Designing a minibinder for a Pseudomonas DUF5629 protein

The surface covered by the binder, on a DUF5629 domain-containing protein from Pseudomonas, is made of strands and adjoining loops, where aromatic and other nonpolar side chains lie among charged ones. The binder is a helical protein of 88 residues. All structures and binding outcomes here are computed predictions, and none comes from an assay.

Target sequence: MSRTLIDALEQADMLEVEGLHAFEFDLYEVEADDDIELEVRALEGKQQLCWAFNHAELLAARYDEEQDLWVVTQDGKEYWVRCYDAYGAEGDDA

Starting binder: SREEKLKEVYEGMGEQFLDYVEDIMEERGVSEEDKEEVKQRFEELMKRIIASIEAGEDVTKDDLVRAFEEFLRENLGEEVLEEFEALR

The binder's first helix runs across target Met14, His21, Phe23 and Leu43, reaching Tyr87 at one end and Lys46 at the other. Its third and fourth helices also meet target Phe23, and the fourth extends to Gln48. Each trial mutates the best design so far, called the reference, and is compared with it.

1. What happens with binder mutations Gln16→Phe + Phe68→Met? Predicted affinity falls sharply, and the starting design stays. Gln16, in the first helix, lies against target Leu20 and His21 and hydrogen-bonds to the His21 backbone, while Phe68, in the third, touches target Phe23. A phenylalanine side chain cannot make that hydrogen bond, which may matter, but the mutant cannot be placed reliably on the target, so its contacts are unknown.

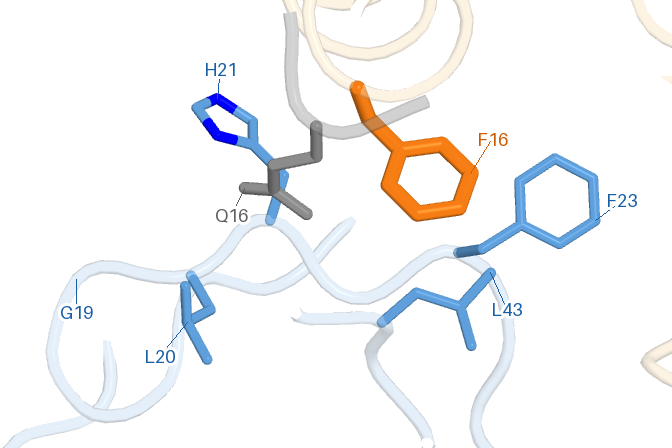
Gln16→Phe, with the old side chain gray, the new one orange, and target Gly19, Leu20, His21, Phe23 and Leu43 blue. Throughout, dashed lines are the polar contacts of just the one model drawn; only those that persist from model to model count as bonds in the text.

2. How does Met13→Leu + Leu87→Val fare? It ranks higher and becomes the reference. In the first helix, Leu13 keeps methionine's contacts with target His21 and Phe23, perhaps benefiting from being less flexible. In the fourth, Val87 rests against target Leu43 instead of Gln48, while its backbone hydrogen-bonds to Gln48. Binder Gln16 and Lys61 also gain hydrogen bonds to the target backbone. Either mutation could be responsible.

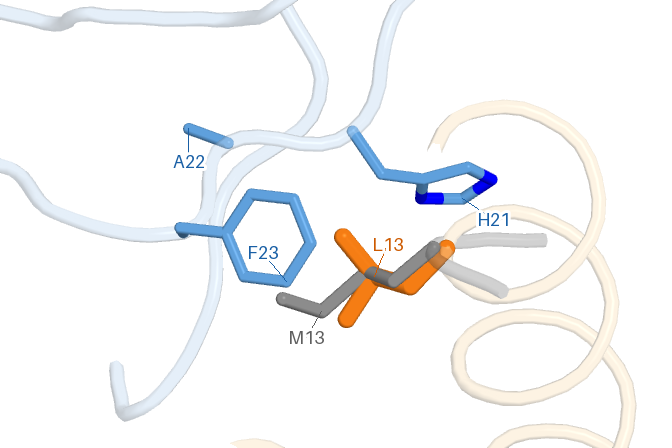
Met13→Leu beside target His21, Ala22 and Phe23.

3. What do two arginines, Glu27→Arg + Lys61→Arg, do? Predicted affinity is about the same, so neither is kept. Position 27, in the first helix, loses its salt bridge to target Lys46. In the third helix, Arg61 retains lysine's hydrogen bonds to the backbone of target Asp13 and Phe23, and leans on Phe23 and Phe25 instead of Met14. The effects may cancel, or both may be small.

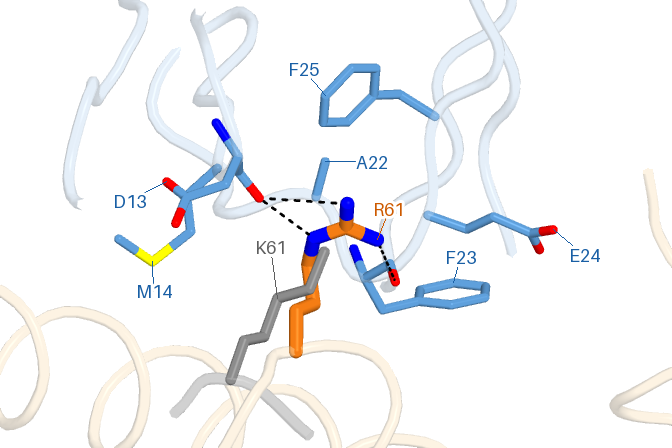
Lys61→Arg among target Asp13, Met14, Phe23 and Phe25.

4. Where does Val9→Ala + Leu87 restored, that is Val9→Ala + Val87→Leu, take the design? It is predicted to bind far more tightly, and both mutations carry forward. In the first helix, Ala9 touches target Tyr84, where valine also reached Met14 and His21. Leu87 returns to target Gln48 and keeps the backbone hydrogen bond. Binder Tyr10 and Gln16 gain hydrogen bonds to target Asp13 and His21, respectively. Possibly the smaller residue lets the helix settle, though alanine's share is not isolated.

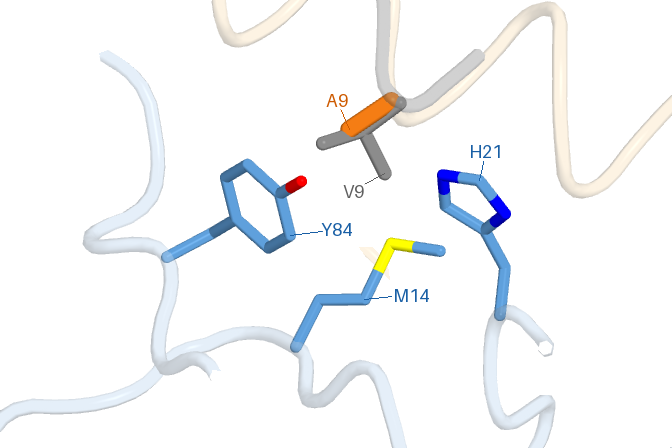
Val9→Ala facing target Met14, His21 and Tyr84.

5. Does Phe17→Leu + Lys61→Arg change the ranking? Hardly, and the reference stands. Position 17, in the first helix, only grazes target Leu43 with either side chain. Arg61 adds contact with target Phe25 and a hydrogen bond to the Asp13 backbone, while binder Leu87 loses its bond to Gln48. Arginine, long and positive like lysine, seems to do much the same job.

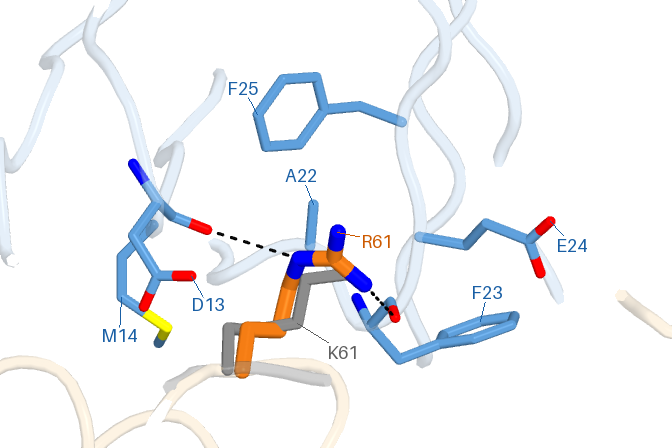
Lys61→Arg with target Asp13, Met14 and Ala22 through Phe25.

6. What about Leu6→Ile + Tyr10→Phe, both in the first helix? The design ranks about level and is not adopted. Leu6 brushes target Asp85, whereas Ile6 has no lasting contact. Phe10 still covers target Met14 but lacks the hydroxyl that bonds to Asp13, which suggests that this hydrogen bond is dispensable here.

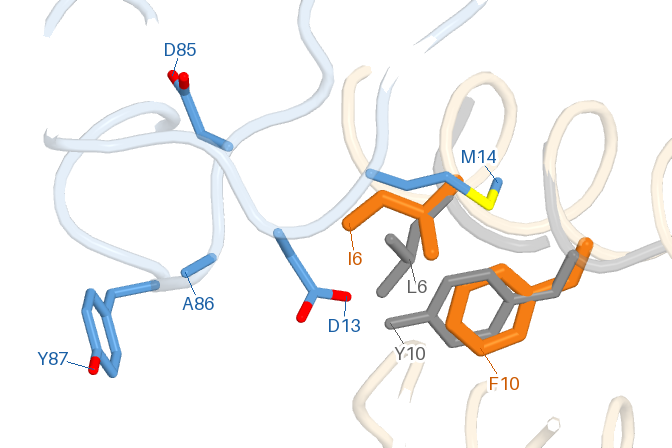
Leu6→Ile + Tyr10→Phe near target Asp13, Met14, Asp85 and Tyr87.

7. What follows from Phe17→Tyr + Glu27→Asp? The pair is expected to reduce affinity greatly and is dropped. Yet Tyr17 sits more fully against target Leu43 and reaches Phe23, and Asp27 preserves the salt bridge to Lys46. The losses lie elsewhere: binder Gln16 gives up a hydrogen bond to target His21, and Leu87 leaves target Gln48. Accommodating the added hydroxyl or the shorter acid may shift the binder.

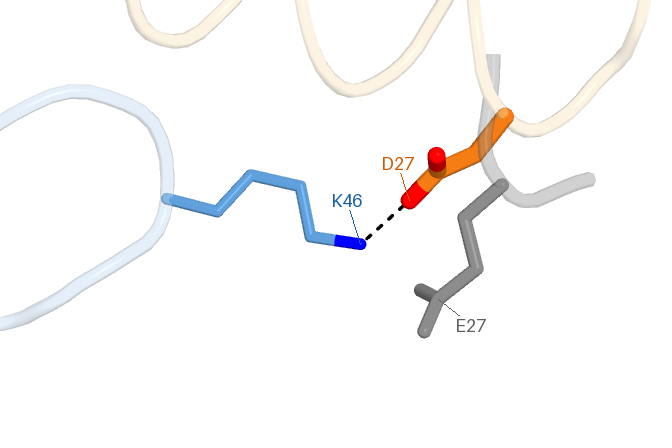
Glu27→Asp opposite target Lys46.

8. How does the design respond to Glu27→Lys + Lys61→Tyr? It ranks far lower, leaving the reference in place. Lys27 cannot pair with the likewise positive target Lys46, and the salt bridge goes. Tyr61 hydrogen-bonds along the target backbone from Ala22 to Glu24 but abandons Asp13, while binder Tyr10 and Gln16 lose bonds to Asp13 and His21. The bulky ring may make its contacts at the expense of the wider fit.

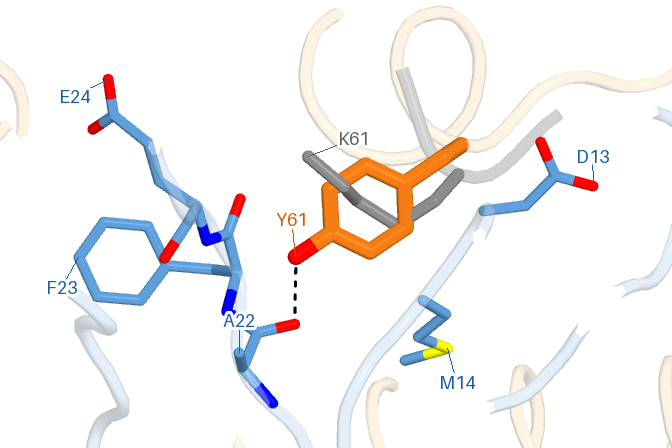
Lys61→Tyr beside target Asp13, Met14, Ala22, Phe23 and Glu24.

9. What if the fourth helix carries Phe84→Leu + Leu87→Thr? Binding is predicted to be much weaker, and both are discarded. Leu84 engages target Phe23, which phenylalanine only skimmed, and its backbone bonds to Gln48. The smaller, polar Thr87, however, loses leucine's hold on Gln48. Binder Arg88 comes close to target Arg41, a likely repulsion, and hydrogen bonds to target Asp13 and His21 disappear.

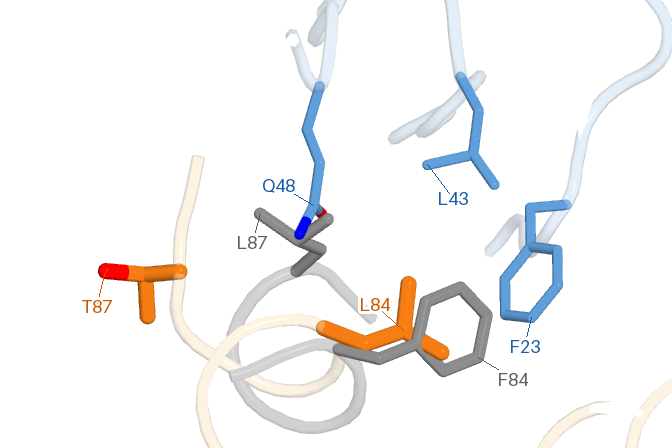
Phe84→Leu + Leu87→Thr near target Phe23, Leu43 and Gln48, with the old binder laid onto the new pose.

10. What is the effect of Glu3→Phe + Thr60→Lys? Predicted affinity holds about steady, and the reference is unchanged. Phe3, early in the first helix, finds target Tyr87, where glutamate had no stable partner. Loop position 60 stays at the fringe of target Asp13. An extra aromatic contact at the rim apparently adds little.

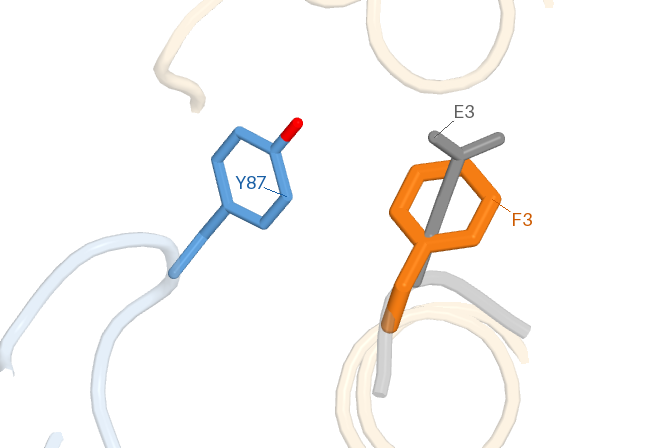
Glu3→Phe next to target Tyr87.

11. How does Lys61→Ile + Leu87→His compare? Predicted affinity falls, so the pair is set aside. Ile61 touches target Met14 but loses lysine's contacts and hydrogen bonds with Asp13 and Phe23. His87 remains against target Gln48 without the backbone hydrogen bond. Both sites loosen, and either could account for the decline.

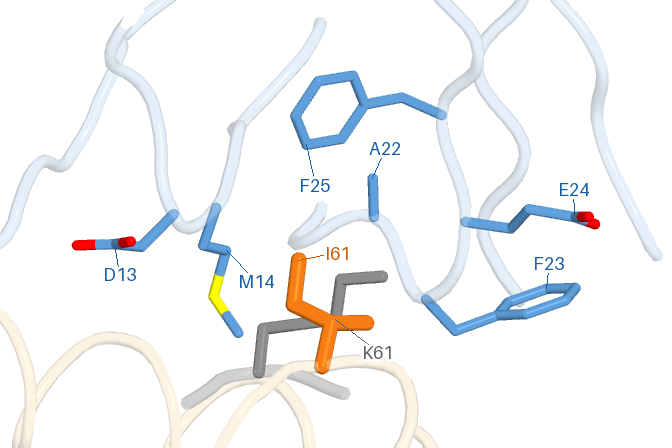
Lys61→Ile with target Asp13, Met14 and Ala22 through Phe25.

12. What comes of replacing two first-helix acids, Asp19→Asn + Glu27→His? The design is predicted to bind more weakly and is not kept. Position 19 has no persistent target contact before or after. His27 loses the salt bridge to target Lys46, and binder Leu87 its bond to Gln48. The bridge may contribute, but trial 3 lost it at no net cost, so it is an incomplete explanation.

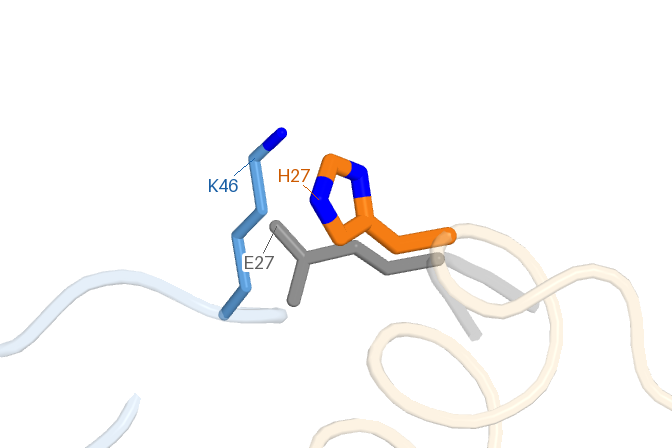
Glu27→His opposite target Lys46.

13. Where does Glu27→Asp + Asp58→Leu rank? About even with the reference, which remains. Asp27 maintains the salt bridge to target Lys46, and Leu58, in a loop, rests on target Tyr87, which aspartate scarcely reached. The shorter acid appears tolerable, which points toward Tyr17, or the combination, as the trouble in trial 7.

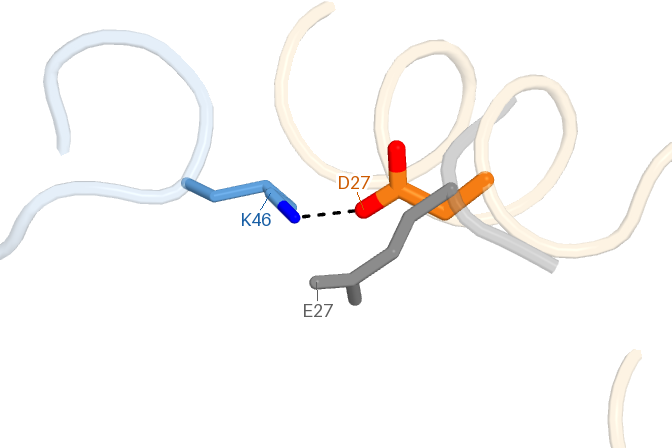
Glu27→Asp alongside target Lys46.

14. What happens with the smaller side chains of Thr60→Ser + Leu87→Ala? Predicted affinity falls steeply, and neither survives. Ser60 loses a marginal contact with target Asp13. Ala87 still touches target Gln48, but its backbone bonds to Arg41 instead. Binder Ala9 leaves target Tyr84, and Tyr10 and Gln16 lose hydrogen bonds. As in trial 9, leucine's bulk may be helping to position the whole binder.

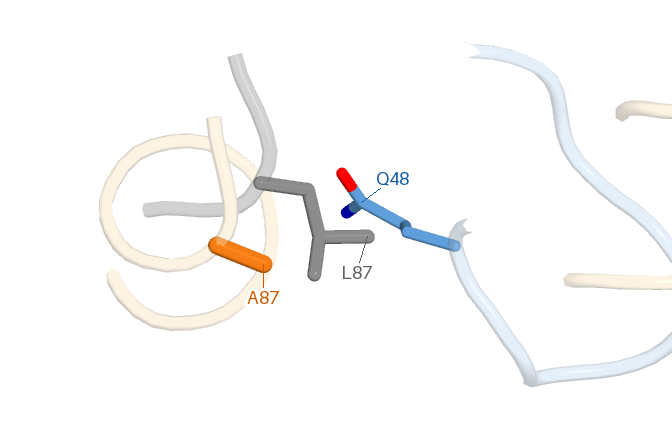
Leu87→Ala at target Gln48, with the old binder laid onto the new pose.

15. What does Leu6→Met + Lys61→Val bring? Predicted affinity rises, making this the reference. Met6 lies against target Tyr84, where leucine only brushed Asp85; a flexible, sulfur-bearing chain suits an aromatic face. Val61 gives up lysine's hydrogen bond to the target Phe23 backbone but, unlike isoleucine earlier, keeps its own backbone bond to Asp13 and its contacts with Asp13, Met14 and Phe23. Binder Phe17 also settles onto target Phe23 and Leu43. Closer nonpolar packing is a plausible cause, though the credit cannot be divided.

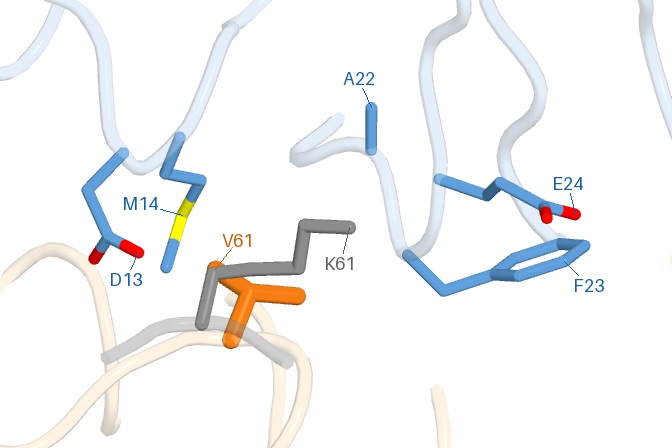
Lys61→Val among target Asp13, Met14, Ala22, Phe23 and Glu24.

16. How does Lys5→Arg + Asp58→Leu turn out? It ranks lower, and the reference holds. Arg5, in the first helix, keeps lysine's salt bridge to target Asp68 and adds contact with Tyr84, but approaches the positive Arg82. Leu58 makes less contact with target Tyr87 than aspartate now does, and binder Arg2 loses hydrogen bonds to the backbone of target Asp85 and Ala86. Since Leu58 was tolerated in trial 13, repulsion at Arg5 is a reasonable suspect.

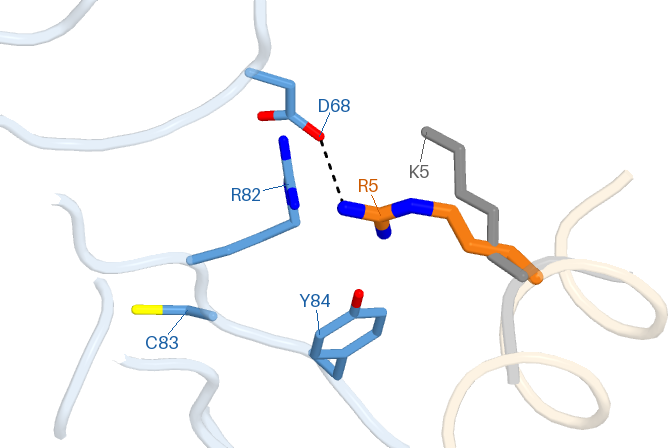
Lys5→Arg near target Asp68, Arg82, Cys83 and Tyr84.

The best design overall comes from trial 15 and ranks far higher than the start. It carries Leu6→Met + Val9→Ala + Met13→Leu + Lys61→Val, and its interface is predicted with confidence.

Final binder: SREEKMKEAYEGLGEQFLDYVEDIMEERGVSEEDKEEVKQRFEELMKRIIASIEAGEDVTVDDLVRAFEEFLRENLGEEVLEEFEALR

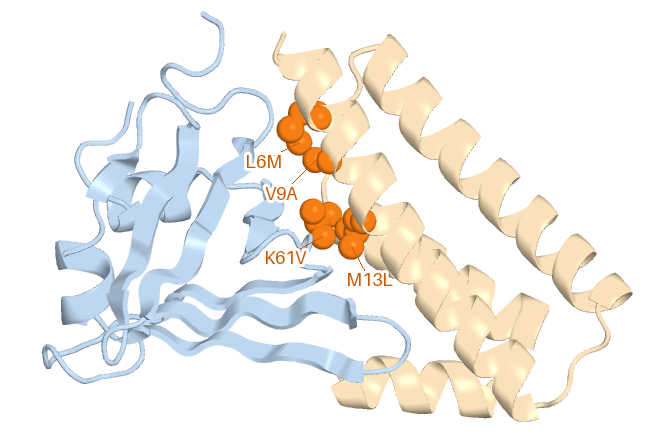
The final complex, with the target pale blue, the binder pale orange and the side chains that differ from the start as orange spheres.

What, then, does this target want from a binder? The predictions favor nonpolar cover over target Met14, Phe23, Leu43 and Tyr84. The binder supplies it with a flexible Met6, a small Ala9, aliphatic Leu13, Val61 and Val65, and the rings of Tyr10, Phe17 and Tyr20. Around that patch they favor matched polar groups: binder Gln16 hydrogen-bonding to target His21, Arg2 to the backbone of Asp85 and Ala86, and binder Lys5, Glu27 and Arg88 pairing with target Asp68, Lys46 and Glu24, respectively. Either acid seems to serve at position 27, and leucine or valine at 87, with the backbone bonded to target Gln48.

Because the mutations came in pairs, the warnings are inferences. The predictions lean against phenylalanine at binder position 16, tyrosine at 17, tyrosine or isoleucine at 61, alanine or polar residues at 87, and positive charges brought near target Arg41 or Arg82. Above all, they favor side chains that fit without loosening contacts elsewhere in the interface.